Researcher: The target is a phage tail assembly protein from Paenibacillaceae, or possibly one domain of it: MENYTLLRPIDFEGERVTEISYDLESLNGGDMLAIERQFLNTSNGNQYIMVKETTKEFQVYVLAKAAGKPVEFFFALKAQDFSQLTMRVNNFFIEAELATMAQAEQQS

The starting design is a 75-residue minibinder: GERGGGGEREREREREREEIIEVFEEQLEPLSDWLEYVERRLRNGEDPPRSRRLARYIRRLLRQVHAAYEEFLAQ

Predicted complex (target, then binder):
């Protein structure tokens, strides 16, 4: 479980939000399929995005699922906080991939 | 002048195709820039195991985008 304190708090749906709790490690395969489905349903062009994990929009859908918050909340964040939170998702995917590559190198 | 019938549909299809082309191009440019940066770090001896893996990962992503883009353009 991770907690992120906003640099620029916002009002969302009548509430002042100063922090976000999320848990990327809790996401399972069913969660990832739901996230992908939601992403593809947003725009017809999204079916042509091959590197979804590196795009900010997909990373927001991952955050929304990990935090239990609507996607619109993350799009309402100020730029610094949006950038910080999407970067955390980006790093989560990259580090998982690099760890897989490191394991494969040890077993060759 | 104005044309009847199919001209409006043809212009709409062209706009949609151009939007998709832009989606592919918007994926390629940042990945290419990122790869160049990581390869420069690798040439400079900066964290060689991680930089090597990252370059390999980025190259895989570029191959995926290029393959899908080529398939789309063949349509």
């Amino acid at each position: 479980m991770e907690n992120y304190t906003l640099l620029r708090p916002i009002d969302f749906e009548g509430e002042r939000v100063t922090e976000i709790s999320y848990d990327l490690e809790s996401l399972n395969g069913g969660d990832m399929l739901a996230i992908e489905r939601q992403f593809l349903n947003t725009s017809n062009g999204n079916q042509y995005i091959m590197v979804k994990e590196t795009t900010k929009e997909f990373q927001v859908y991952v955050l929304a699922k990990a935090a239990g918050k609507p996607v619109e909340f993350f799009f309402a964040l100020k730029a610094q906080d949006f950038s910080q939170l999407t970067m955390r998702v980006n790093n989560f995917f990259i580090e998982a991939e690099l760890a897989t590559m490191a394991q494969a190198e040890q077993q060759s | 002048g104005e044309r009847g019938g199919g001209g409006e549909r043809e212009r709409e299809r062209e706009r949609e195709r151009e939007e998709i082309i832009e989606v592919f191009e918007e994926q390629l440019e940042p990945l290419s820039d990122w790869l160049e940066y990581v390869e420069r770090r690798l040439r400079n001896g900066e964290d060689p195991p991680r930089s090597r893996r990252l370059a390999r990962y980025i190259r895989r992503l570029l191959r995926q985008v290029h393959a899908a883009y080529e398939e789309f353009l063949a349509q």

How does it sit?

Modeller: Every structure and binding outcome here is computed, not measured. The binder's first helix rests Ile20, Val23 and Phe24 against target loop-side residue Tyr48, while Gln27 hydrogen-bonds to the backbone of target Tyr48 and Met50. Its second helix also reaches that region and runs along a target helix, pairing arginines with Glu95, Glu97 and Glu105.

Researcher: The first step combines p.Arg50Lys and p.Arg53Gly in the second helix. What happens?

Modeller: Predicted affinity falls sharply, and no reliable pose remains. Arg50 pairs with target Glu95, and Arg53 with Glu105 while covering Met101 and Ala102. Lysine keeps the charge, but glycine offers no side chain and may loosen the helix.

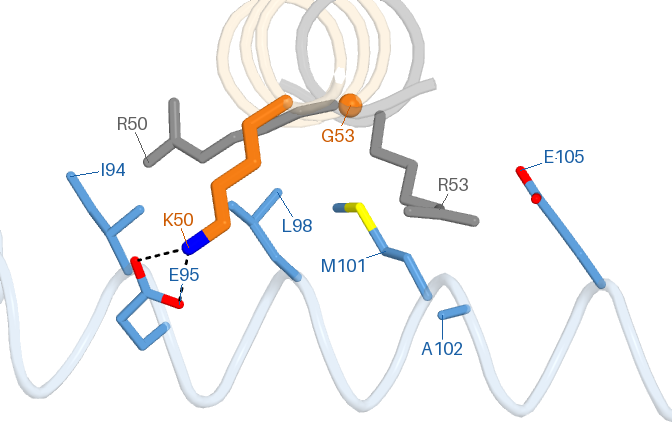
The replacements p.Arg50Lys and p.Arg53Gly near target Glu95, Met101 and Glu105, with old side chains gray, new ones orange and target residues blue. Only one of the repeated predictions is pictured each time, with dashes for its possible hydrogen bonds; the text goes by what most predictions agree on, which may be fewer bonds.

Researcher: What about p.Ile20Thr with p.Tyr57Leu, one in each helix?

Modeller: The pair badly underperforms in silico, leaving the placement uncertain. Ile20 lies against target Tyr48, and Tyr57 against Glu97 and Met101. Polar threonine and smaller leucine could each weaken that packing.

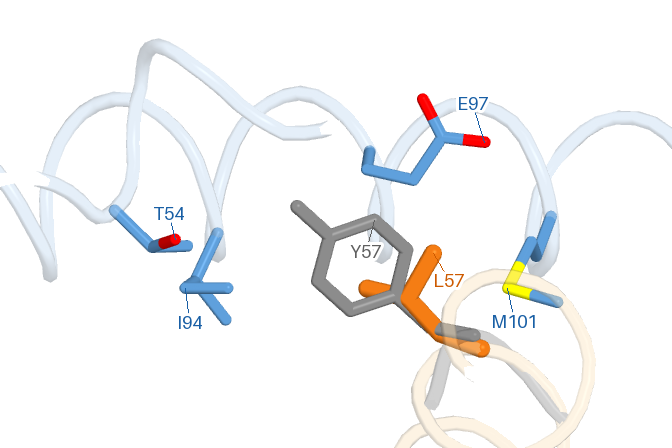
Binder p.Tyr57Leu beside target Glu97 and Met101.

Researcher: And p.Pro49Arg with p.Arg53Leu?

Modeller: Predicted affinity is about level, so the starting design remains the parent sequence. Leu53 still covers target Met101 and Ala102 but cannot pair with Glu105; binder Arg52 does so instead, perhaps compensating. Arg49 only grazes the target, where proline has no stable contact.

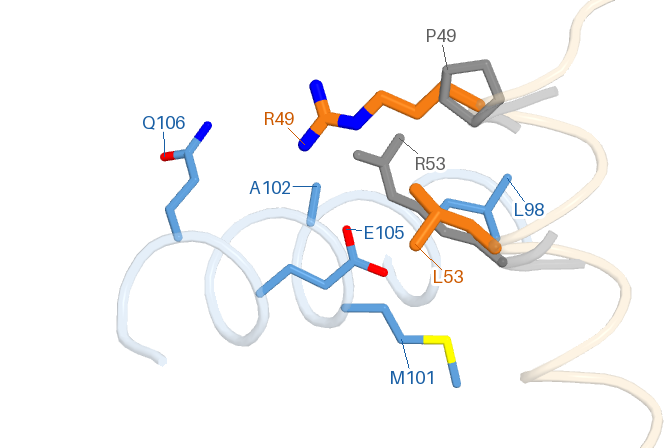
Binder p.Pro49Arg and p.Arg53Leu near target Met101, Ala102 and Glu105.

Researcher: Suppose p.Arg53Leu comes with p.Leu31His in the first helix.

Modeller: That is predicted to bind better and becomes the parent sequence. His31 keeps leucine's contact with target Val51, and its polar ring adds a hydrogen bond to Thr54. Leu53 lies across Met101, Ala102 and Glu105, with binder Arg52 again supplying a salt bridge. The new hydrogen bond may help, but neither replacement is tested alone.

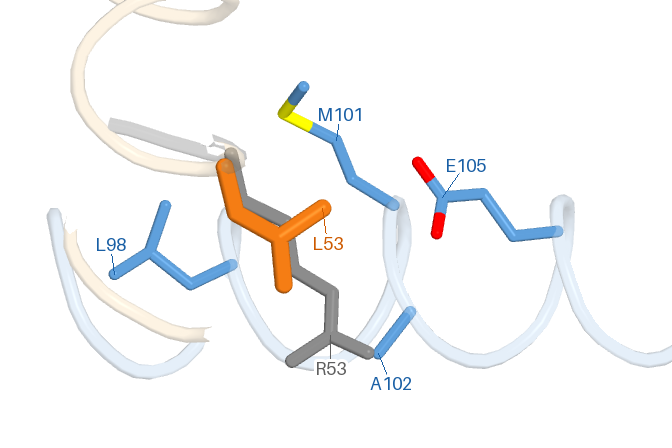
Binder p.Arg53Leu against target Met101, Ala102 and Glu105.

Researcher: From there, how do p.Leu53Met and p.Phe72Ala fare?

Modeller: They are predicted to bind far more weakly, with no dependable pose. Methionine is a more flexible cover for target Met101 and Ala102, while alanine removes the ring that meets Tyr48. Either could contribute.

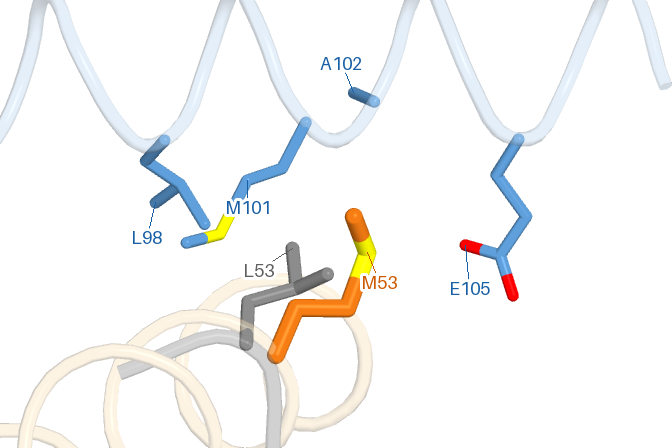
Binder p.Leu53Met near target Met101 and Ala102.

Researcher: Next are p.Ile20Phe and p.Gln27Val, both in the first helix.

Modeller: Predicted affinity drops steeply, and the binder has no settled position. Valine cannot reproduce the hydrogen bonds from Gln27 to the target backbone, and phenylalanine may crowd Tyr48 where isoleucine fits.

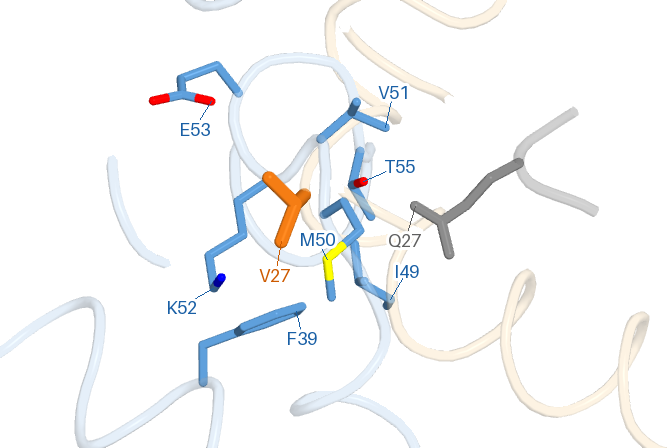
Binder p.Gln27Val, laid onto the earlier pose, beside target Ile49, Met50 and Val51.

Researcher: Then p.Leu61Val with p.Phe72Leu?

Modeller: This step underperforms heavily in silico and yields no trustworthy complex. Leu61 touches target Val51, and Phe72 touches Tyr48. Both replacements stay hydrophobic but shrink, so they may fall short of the loop region.

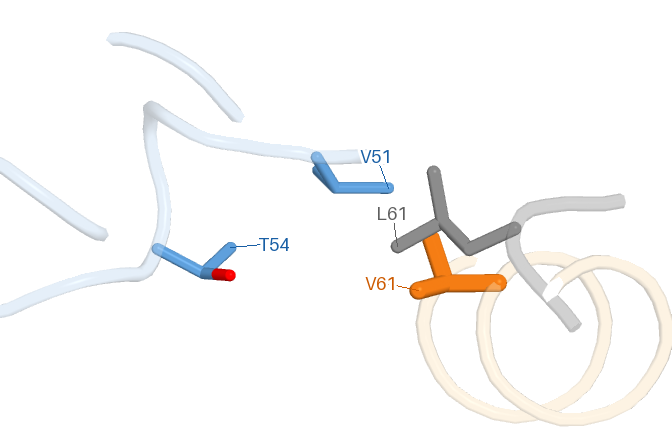
Binder p.Leu61Val near target Val51 and Thr54.

Researcher: How about the neighbours p.Arg56Val and p.Tyr57Asn?

Modeller: Binding is predicted to be much worse, without a clear pose. Valine cannot keep the Arg56 salt bridge to target Glu105, and small, polar asparagine seems a poor substitute for a ring lying over Glu97 and Met101.

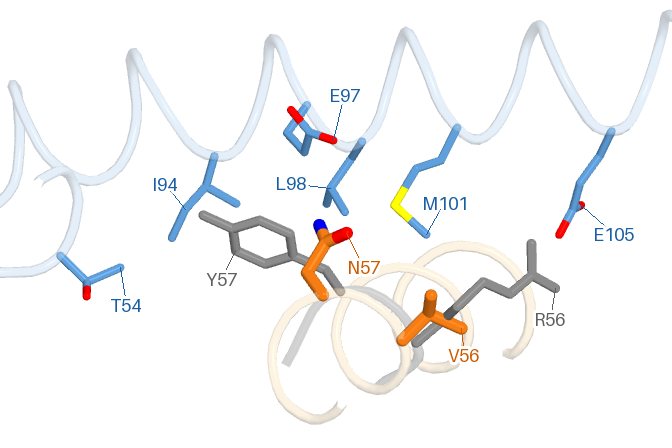
Binder p.Arg56Val and p.Tyr57Asn, laid onto the earlier pose, near target Glu97, Met101 and Glu105.

Researcher: What does p.Pro49Arg do alongside p.Gln64Lys?

Modeller: Predicted affinity rises, and both enter the parent sequence. Unlike proline, Arg49 forms a salt bridge with target Glu105 and a hydrogen bond to the Ala102 backbone. Lys64 hydrogen-bonds to the Met50 backbone, whereas glutamine only brushes that residue. Long, positive side chains plausibly suit these oxygen atoms, though the credit cannot be divided.

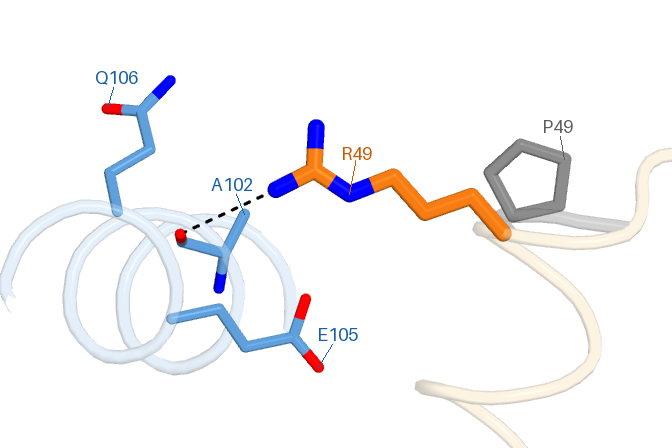
Binder p.Pro49Arg near target Ala102 and Glu105.

Researcher: On that parent sequence, what of p.Val23Ile with p.Tyr57Leu?

Modeller: The variant is predicted to bind worse. Ile23 keeps target Tyr48 and adds Gly45, while Leu57 keeps Glu97 and Met101 and adds Ile94. However, binder His31 loses its hydrogen bond to Thr54, Trp34 leaves Ile94, and Arg60 stops packing against Glu97. Those losses may outweigh the local gains.

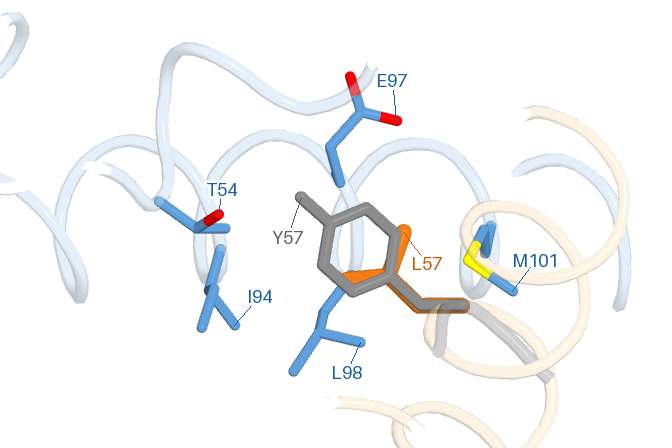
Binder p.Tyr57Leu among target Ile94, Glu97 and Met101.

Researcher: And p.Arg56Gln by itself?

Modeller: Predicted affinity is essentially unchanged, so the parent sequence keeps arginine. Glutamine gives up the salt bridge to target Glu105 and rests on Met101. Binder Arg49 and Arg52 also serve that glutamate, which may make this charge dispensable.

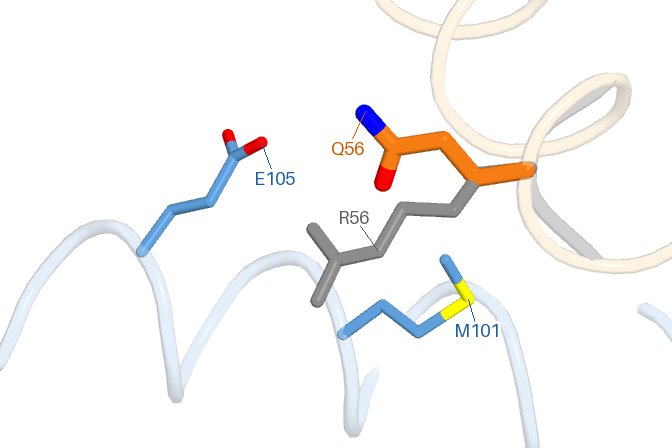
Binder p.Arg56Gln beside target Met101 and Glu105.

Researcher: What follows from p.Arg49Lys with p.Leu61Phe?

Modeller: A large fall in predicted affinity. Lys49 holds neither of arginine's links to target Ala102 and Glu105. Phe61 still touches Val51, but binder Gln27 and His31 lose that residue, and the Thr54 hydrogen bond goes too. The bulkier ring may displace the first helix, although the lysine could matter as well.

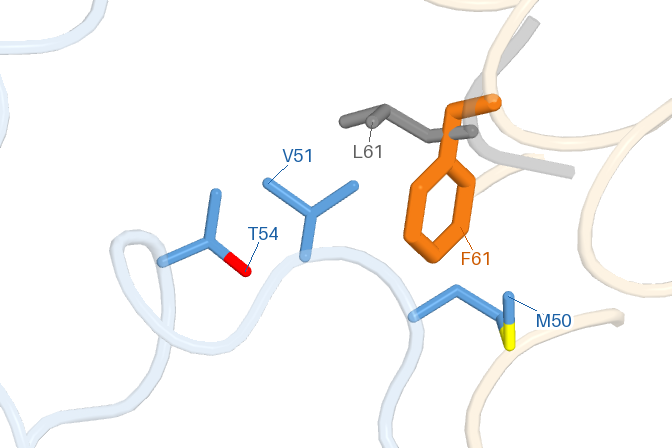
Binder p.Leu61Phe near target Met50, Val51 and Thr54.

Researcher: Take p.Tyr57Met with p.Phe72Ile.

Modeller: Together they are predicted to bind far worse, and no convincing pose emerges. Methionine lacks the flat face that tyrosine presents to target Glu97 and Met101. Phe72 only skims Tyr48 in this parent sequence, so contacts say little about the isoleucine.

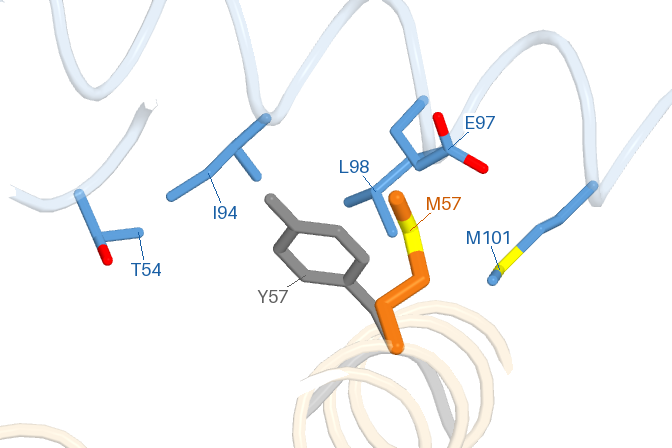
Binder p.Tyr57Met, laid onto the earlier pose, near target Glu97 and Met101.

Researcher: In the first helix, what about p.Ile20Val and p.Trp34Phe?

Modeller: They underperform by a wide margin in silico, with the pose unresolved. Each trims a hydrophobic side chain, Ile20 at target Tyr48 and Trp34 at Ile94, possibly leaving gaps.

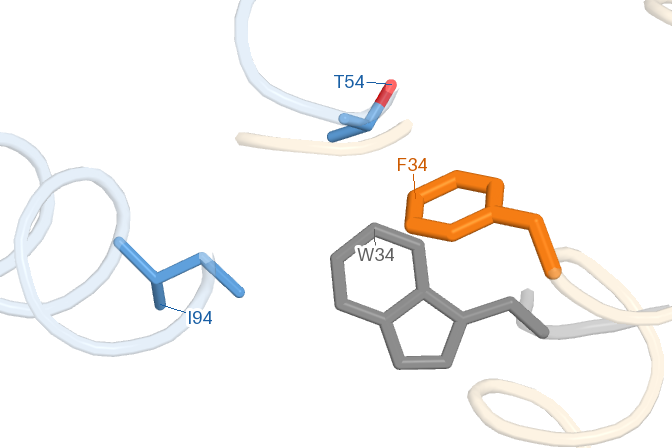
Binder p.Trp34Phe, laid onto the earlier pose, near target Thr54 and Ile94.

Researcher: And p.Arg52Phe with p.Arg60Gly?

Modeller: Predicted affinity plunges, and the arrangement becomes uncertain. Neither newcomer can maintain the salt bridges from Arg52 to target Glu105 and from Arg60 to Glu97. Glycine may also destabilize the helix.

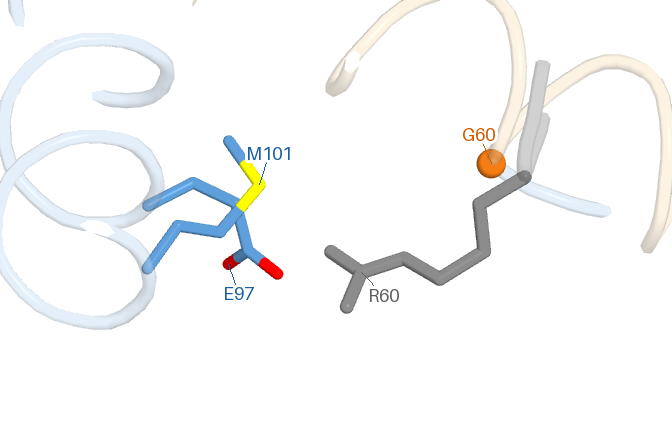
Binder p.Arg60Gly near target Glu97 and Met101.

Researcher: What does p.Tyr57Leu do alone?

Modeller: It is predicted to bind much more weakly, with no reliable pose. This isolates the tyrosine, suggesting that its broad ring suits target Glu97 and Met101 better than leucine does. Why the loss is milder alongside p.Val23Ile remains unclear.

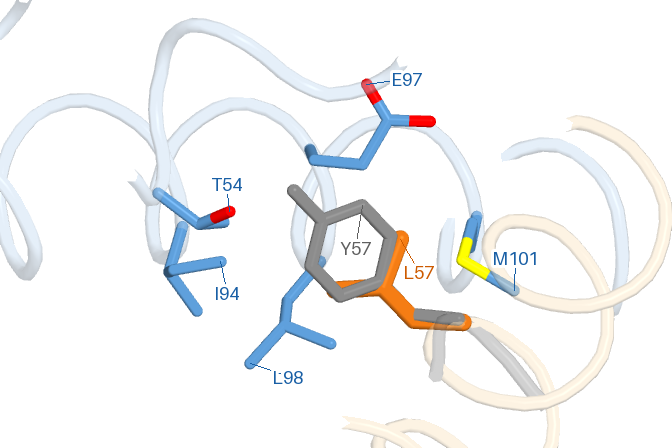
Binder p.Tyr57Leu near target Ile94, Glu97 and Met101.

Researcher: How does p.Ala68Gly, in the second helix, fare?

Modeller: It outperforms the parent sequence in silico and is kept. Alanine presses on target Met50, whereas glycine scarcely meets it, and binder Phe24 now reaches that methionine. Removing the methyl group may let the loop settle differently. Yet binder Gln27 and His31 lose Val51, and Leu54 loses Leu98, so contacts only partly explain the gain.

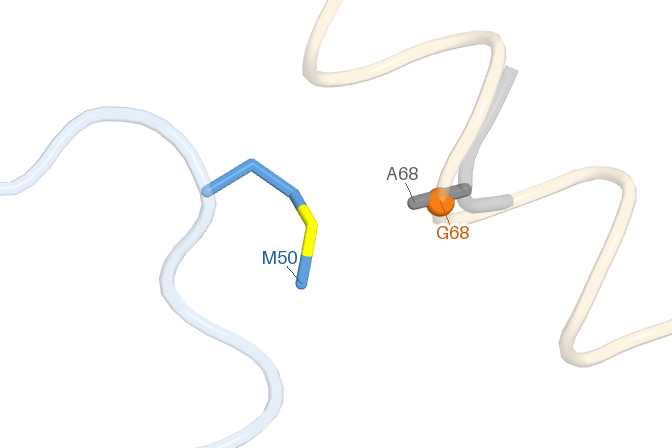
Binder p.Ala68Gly beside target Met50.

Researcher: Which design is best overall?

Modeller: The one carrying p.Leu31His, p.Pro49Arg, p.Arg53Leu, p.Gln64Lys and p.Ala68Gly. It is predicted to bind far more tightly than the start, with a confidently modelled interface: GERGGGGEREREREREREEIIEVFEEQLEPHSDWLEYVERRLRNGEDPRRSRLLARYIRRLLRKVHAGYEEFLAQ

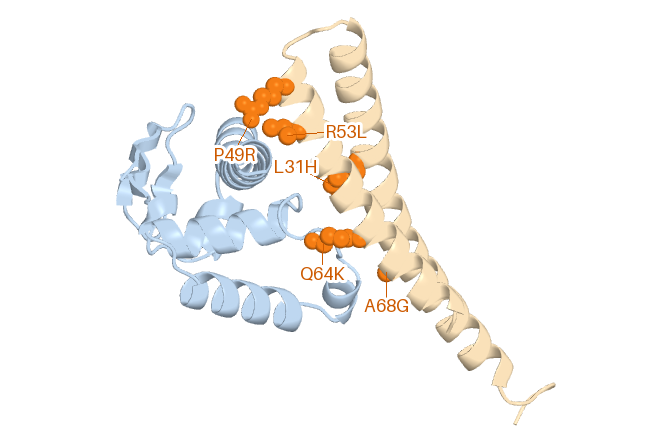
The final complex, with the target pale blue, the binder pale orange and side chains differing from the start as orange spheres.

Researcher: So what does this target want?

Modeller: Around target Tyr48 to Val51, the predictions favor hydrophobic packing from binder Ile20, Val23, Phe24, Leu61, Val65 and Phe72, with Gln27 bonding to the backbone. Lys64 ends up against Val51, and glycine is preferred to alanine at 68. Nearby, binder His31 offers a hydrogen bond to target Thr54, and Trp34 covers Ile94.

Along the target helix, they favor binder Tyr57 over Glu97 and Met101, Leu53 on Ala102, and arginines facing the glutamates: 50 for Glu95, 60 for Glu97, and 49 and 52 for Glu105. Position 56 tolerates glutamine.

They argue against giving up Tyr57 and, less certainly because those replacements come in pairs, against resizing the hydrophobic contacts, removing Gln27 or stripping several salt bridges at once.